Designing a minibinder against an Acetobacter DUF2283 protein

The binder covered a patch of strands and loops on a DUF2283 domain-containing protein from Acetobacter, where greasy and aromatic side chains lay among charged ones. The 92-residue binder met it with two helices and their connecting loop. All structures and binding effects here were computed, not measured.

Target: MTNKIEISYDPLADVLYLSIGHPERAVSHQDSSGLVWRNKIGADVPFAVTIIDFKDTWLSKRRNYLVNEIAHKLNISVSDVEENLPH

Starting binder: SELAEEVQELKQDIYSELKHLVVSALLEVEEEEAFRQILALYRSLSKRIIRVAKEAADSEDKEEIMDALKEEVLEEAEEEIDEIIEEAEADQ

Predicted structure:
């Protein structure tokens, strides 16, 4: 059974939210690169990421890193991330 | 374009502080509804910054306008974040 990747992106605000599932409660942490990850309570694997300055920081020169990091952290295929992440 | 670059410069100082407030709030909330409301607040305030910066770009008072906007945006962000968190805690 495959969970659907959902994306919410506002180009004017340049903030992107990518999620798999919609738990009612979760915890968040920010990594050293500035990405904000969310985990269901008690889970080790994030279900979502928030990317501030998506276009300005990530698309121009770090897109490949971002795609691989999302795929690795959410434990989904690189191709699924690549197909869904805005260009 | 020259206009896009000017707008970017005028908004940079405000965005730096707004992002800090928003990220701090995102890290605090557990309820998904509150998390999404904080993101929506960031979206709304970001659009206001863009609109005001575009209007201020041709004004000789642009620095005064942007300084006032910064104070207003940061105060509103703090107040709205507090309300969102209070409502999330009250819905237990």
């Amino acid at each position: 059974m495959t969970n659907k990747i959902e994306i919410s992106y506002d180009p004017l605000a340049d903030v992107l939210y990518l999620s798999i599932g919609h738990p009612e409660r979760a915890v968040s942490h920010q990594d050293s690169s500035g990405l904000v990850w969310r985990n269901k309570i008690g889970a080790d694997v994030p279900f979502a990421v928030t990317i501030i300055d998506f276009k300005d920081t990530w698309l121009s020169k770090r897109r490949n890193y971002l795609v691989n990091e999302i795929a690795h952290k959410l434990n989904i295929s690189v191709s699924d991330v690549e197909e869904n992440l805005p260009h | 374009s020259e206009l896009a670059e000017e707008v970017q410069e005028l908004k940079q100082d405000i965005y730096s502080e707004l992002k800090h407030l928003v990220v701090s709030a995102l890290l605090e909330v557990e309820e998904e509804e509150a998390f999404r409301q904080i993101l929506a607040l960031y979206r709304s305030l970001s659009k206001r910054i863009i609109r005001v910066a575009k209007e201020a770009a041709d004004s000789e008072d642009k620095e005064e306008i942007m300084d006032a906007l910064k104070e207003e945006v940061l105060e509103e962000a703090e107040e709205e974040i507090d309300e969102i968190i209070e409502e999330a805690e009250a819905d237990q």

Trial 1. Predicted affinity after Glu30→Thr/Arg43→Phe was sharply reduced relative to the starting binder. In the binder's loop, Thr30 kept the backbone hydrogen bonds but traded a salt bridge with target Arg25 for a hydrogen bond. On the second helix, Phe43 added contact with target Val15 but put a greasy ring against the acidic Asp10, possibly a poor match.

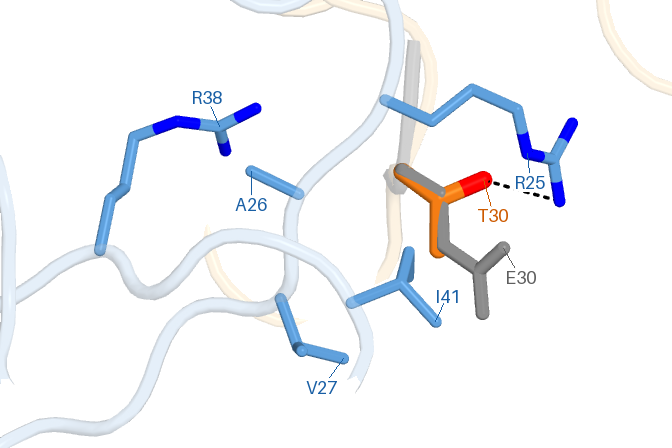
Glu30→Thr near target Arg25, Ala26 and Arg38, with the old side chain gray, the new one orange and target residues blue. Dashes in these pictures mark polar contacts in a single prediction; the discussion ignores those that don't recur across predictions.

Trial 2. The Lys19→Tyr/Val23→Leu/Phe35→Trp variant was predicted to associate far less readily than the starting binder. On the first helix, Tyr19 and Leu23 both met target Gln30, while on the second, Trp35 added a hydrogen bond to target Ser28. These gains may not have repaid the loss of Lys19's salt bridge with target Asp53.

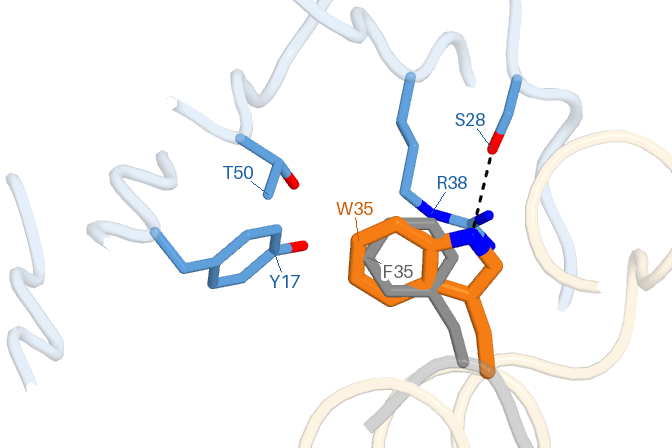
Phe35→Trp among target Tyr17, Ser28, Arg38 and Thr50.

Trial 3. Lys19→Phe/Tyr42→Phe/Ile50→Arg was predicted to be highly detrimental to binding. The new side chains still touched target Ile52, Val15 and Leu12, respectively. However, the bridge to target Asp53 was gone again, and Arg50 placed a charge against a hydrophobic leucine. Either could have contributed.

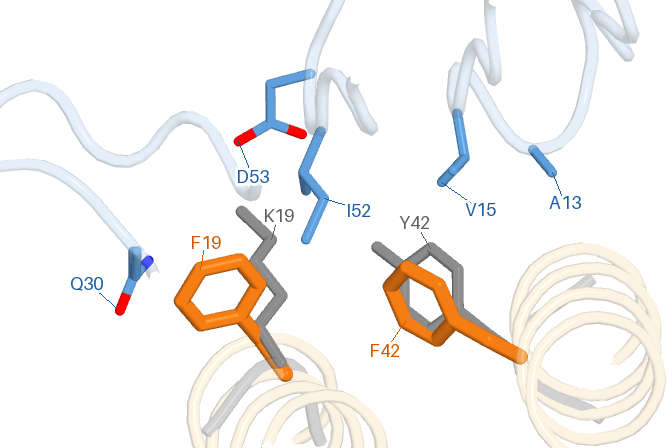
Lys19→Phe and Tyr42→Phe with target Val15, Ile52 and Asp53.

Trial 4. Variant Val29→Tyr/Arg43→Tyr/Ile50→Phe was classed as likely affinity-lowering. Tyr43 gained hydrogen bonds to the target backbone at Ser8 and Val15, while Tyr29 and Phe50 kept their predecessors' contacts. Binder Lys19 slipped off target Ile52, and binder Leu27 off Ser28 and His29, suggesting that the added bulk shifted the fit.

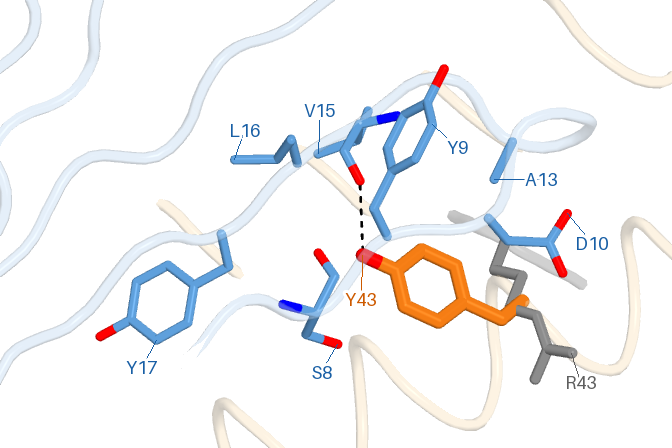
Arg43→Tyr beside target Ser8, Tyr9, Asp10, Ala13 and Val15.

Trial 5. Predicted affinity after Leu26→Gln/Arg36→Met/Glu55→Ile fell steeply, and the variant could not be placed reliably on the target. Beforehand, binder Leu26 had grazed target Ser28 and Arg38, Arg36 had rested on target Tyr17, and Glu55 had no consistent partner. Without a trustworthy structure, the cause remained unclear.

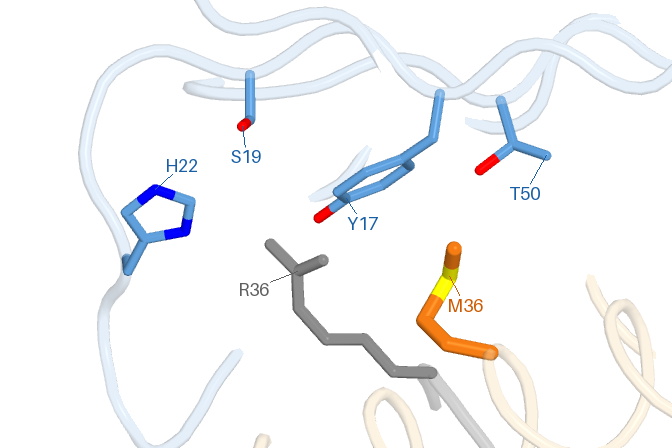
Arg36→Met, overlaid on the earlier design's pose, near target Tyr17 and His22.

Trial 6. The Leu27→Arg/Glu30→Ile/Leu39→Trp variant was expected to associate much less readily than the starting binder. Leu27 had lain across target Ser28, His29 and Gln30, a stretch that Arg27 only brushed. Ile30 lost the bridge to target Arg25 and the backbone bond to Arg38. Trp39 left target Tyr17 for Val15, Thr50 and Ile52, so three parts of the interface changed together.

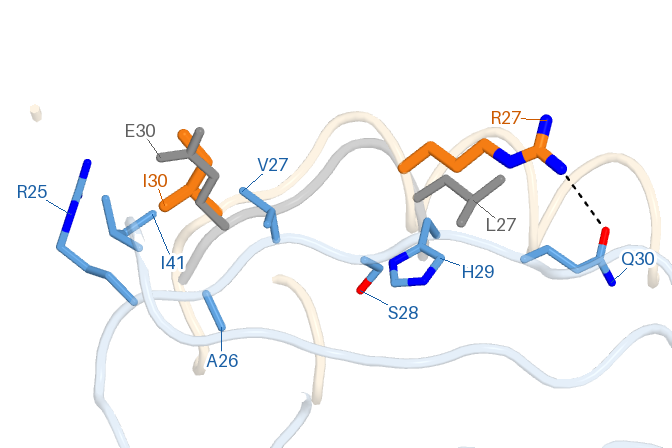
Glu30→Ile and Leu27→Arg along target Arg25 through Gln30.

Trial 7. Phe35→Tyr/Arg51→Asp was predicted to be beneficial for binding, and both substitutions were carried forward. Tyr35 kept its ring against target Tyr17 and Arg38, and its added hydroxyl formed a hydrogen bond to target Thr50. Binder position 51 had no lasting target contact before or after. That made the hydroxyl a plausible explanation, though it was never tested alone.

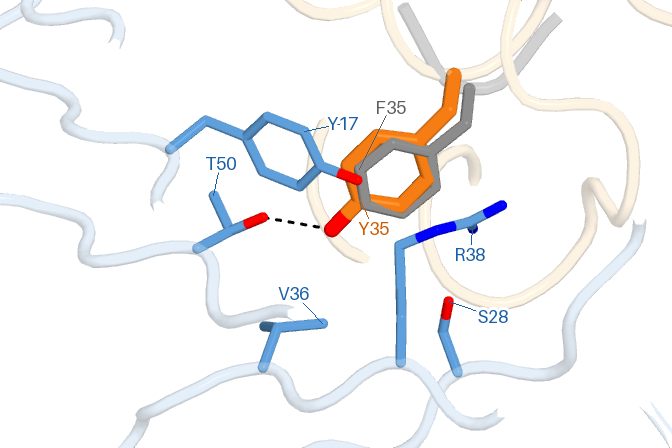
Phe35→Tyr among target Tyr17, Arg38 and Thr50.

Trial 8. Variant Val29→Ile/Glu30→Leu was rated affinity-preserving in the prediction, so the best design so far stayed in place. Ile29 made a backbone bond to target Arg38. Leu30 gave up the salt bridge but lay against target Arg25 and Val27, keeping the backbone bonds to Ala26 and Arg38. The charge at binder position 30 appeared dispensable here.

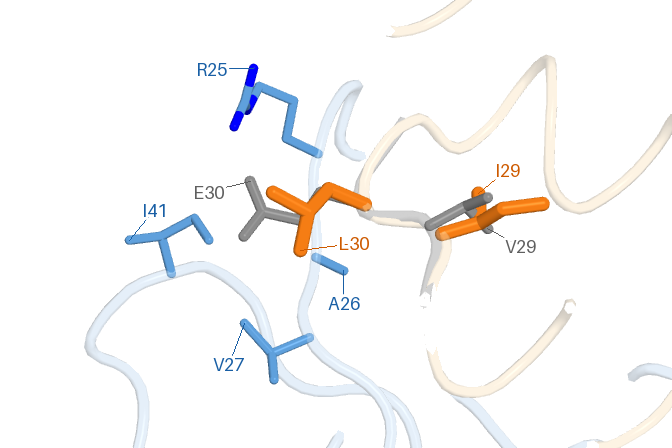
Glu30→Leu and Val29→Ile near target Arg25, Ala26 and Val27.

Trial 9. Computed affinity after Leu27→Trp/Glu30→Arg/Glu31→Leu was greatly reduced. Trp27 touched target His29 and Gln30 but lost Ser28. Both loop glutamates had formed salt bridges with target Arg25, and the substitutions removed both while adding a positive charge. The bulky ring, the charge change or both may have been responsible.

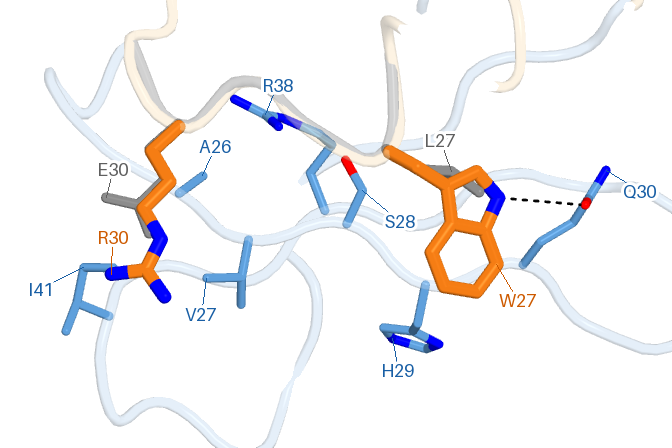
Glu30→Arg and Leu27→Trp near target Ala26, Val27, His29 and Gln30.

Trial 10. The Glu30→Pro/Glu32→Asp variant was predicted to associate about as readily as the best design so far and was not kept. Pro30 lost its bridge to target Arg25 but retained the backbone bond with Ala26. At the start of the second helix, the shorter Asp32 lost target Tyr17 and Arg38 but made a backbone bond with Glu24, which perhaps compensated.

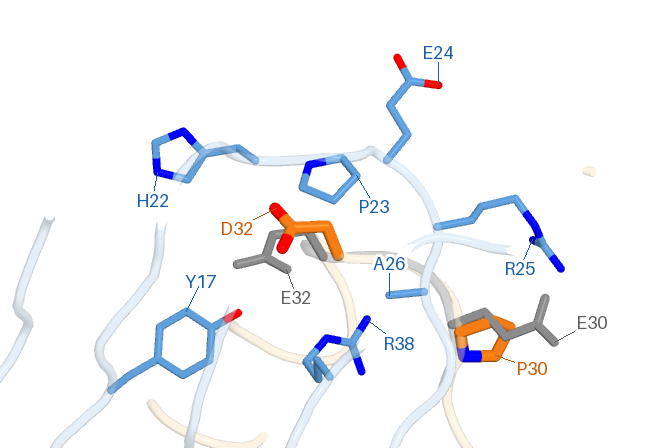
Glu30→Pro and Glu32→Asp near target Tyr17, Glu24, Arg25 and Ala26.

Trial 11. Arg43→Lys/Ile50→Met was likely neutral for binding and was set aside. Lys43 lacked the arginine's salt bridge to target Asp10, but it hydrogen-bonded to Ser8 and touched Asp10, Ala13 and Val15. Met50 drifted off target Leu12. Neither lost contact seemed essential in this combination.

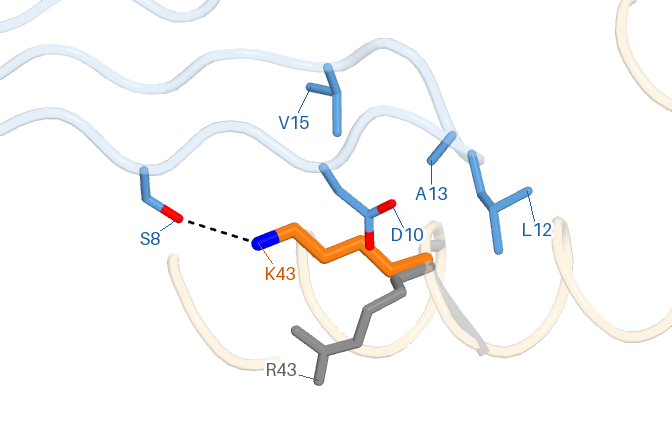
Arg43→Lys beside target Ser8, Asp10, Ala13 and Val15.

Trial 12. Variant Glu30→His/Glu31→Arg/Glu32→Asp was computed to be affinity-preserving and was not adopted. His30 kept only the backbone bond with target Ala26, while Asp32 bonded to the backbone of target Glu24 and held the bridge to Arg38. Both bridges to target Arg25 vanished and Arg31 put a like charge beside it, which argued against charge alone explaining trial 9.

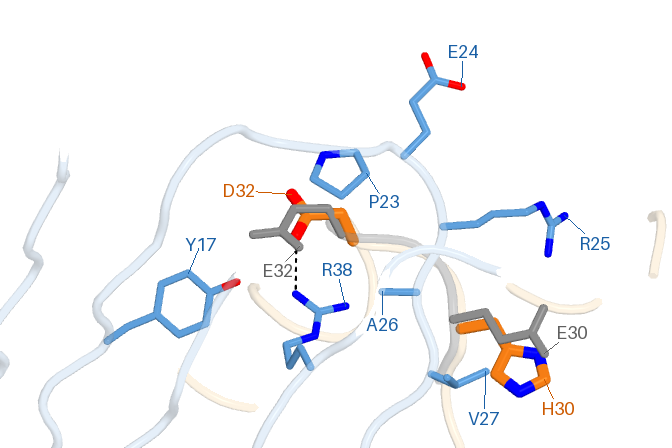
Glu30→His and Glu32→Asp near target Glu24, Arg25, Ala26 and Arg38.

Trial 13. Predicted affinity after Leu21→Arg/Asp61→Asn was essentially unchanged, and neither substitution was retained. These binder positions, in the first helix and a later loop, had no regular target contact before or after, which fitted the outcome.

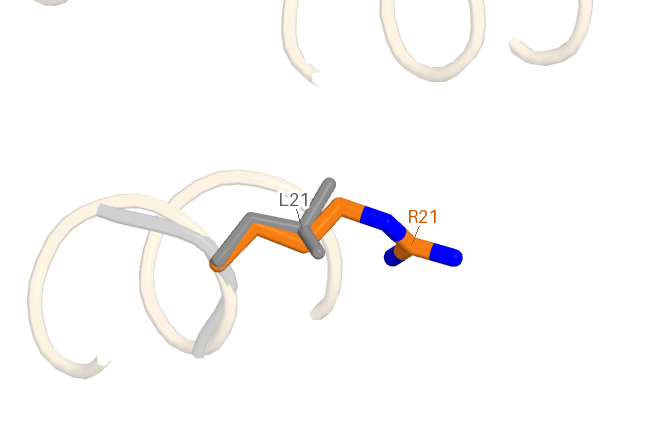
Leu21→Arg, with no target residue close enough to draw.

Trial 14. The Glu31→Ser/Arg36→Met/Arg43→Ser variant was predicted to associate more readily than the best design so far, and all three substitutions were carried forward. Ser31 gave up the bridge to target Arg25. Met36 lay on target Tyr17, offering the ring an uncharged partner, so methionine here did not by itself rule out a good fit, despite trial 5. Ser43 replaced the salt bridge to target Asp10 with a hydrogen bond. Shedding long charged side chains may have eased the fit, but no single substitution could be credited.

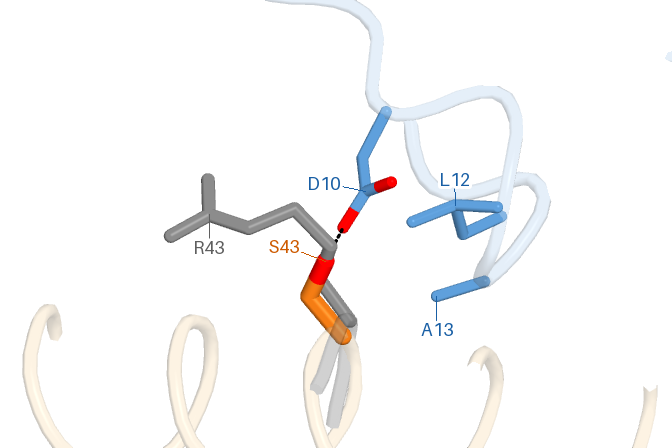
Arg43→Ser beside target Asp10, Leu12 and Ala13.

Trial 15. Asp13→Glu/Leu18→Val was expected to be neutral for binding and was not kept. Both were conservative changes in the binder's first helix, and neither the old nor the new side chains consistently reached the target.

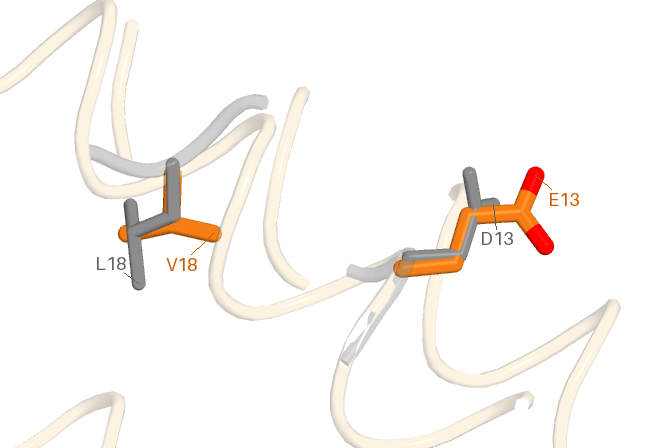
Asp13→Glu and Leu18→Val, with no target residue close enough to draw.

Trial 16. Variant Glu5→Arg/Tyr15→Lys/Ala57→Val was classed as probably affinity-preserving and was not adopted. Binder Tyr15 had only skimmed target Leu12, whereas Lys15 touched target Ala13 and hydrogen-bonded to its backbone, with no evident payoff. Binder positions 5 and 57 stayed clear of the target.

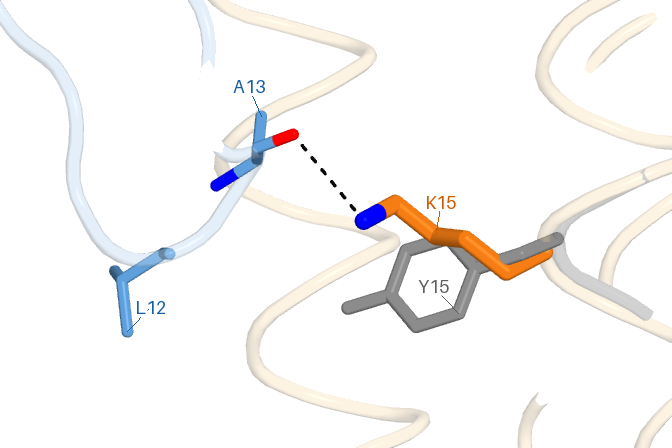
Tyr15→Lys near target Leu12 and Ala13.

The best design overall came from trial 14 and carried Glu31→Ser/Phe35→Tyr/Arg36→Met/Arg43→Ser/Arg51→Asp. Its interface was modelled with confidence, and it was predicted to bind better than the starting binder.

Final binder: SELAEEVQELKQDIYSELKHLVVSALLEVESEEAYMQILALYSSLSKRIIDVAKEAADSEDKEEIMDALKEEVLEEAEEEIDEIIEEAEADQ

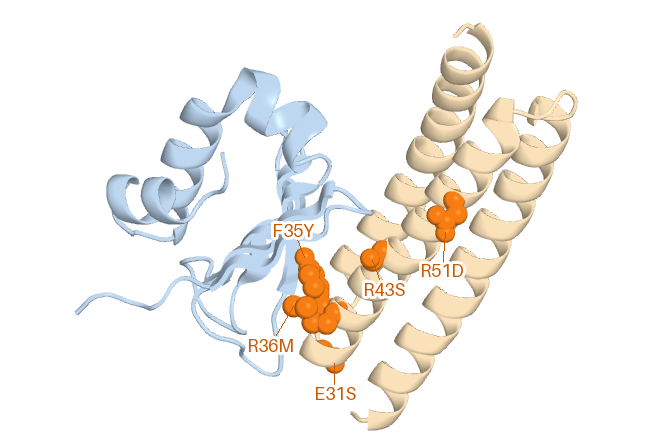
The final complex, with the target pale blue, the binder pale orange and side chains that differ from the start as orange spheres.

For this target, the predictions favored binder Tyr35 against target Tyr17 and Arg38, with its hydroxyl reaching Thr50, and Met36 also resting on Tyr17. On the first helix, they favored keeping Lys19 paired with target Asp53 and Leu27 along target Ser28 to Gln30. Binder Tyr42, Ser46, Lys47 and Ile50 covered the hydrophobic patch of target Leu12, Ala13 and Val15, while a small polar Ser43 suited Asp10.

Around the binder's loop, backbone pairing of positions 30 and 32 with target Ala26 and Glu24 seemed more important than salt bridges to Arg25. Position 30 tolerated leucine, proline and histidine, while position 32 stayed acidic throughout and usually paired with target Arg38.

The changes to avoid were aromatics at binder positions 19 and 43, arginine or tryptophan at 27, threonine, isoleucine or arginine at 30, and arginine or phenylalanine at 50. Each appeared only in variants predicted to bind worse, though always alongside other substitutions, so these cautions remained inferences.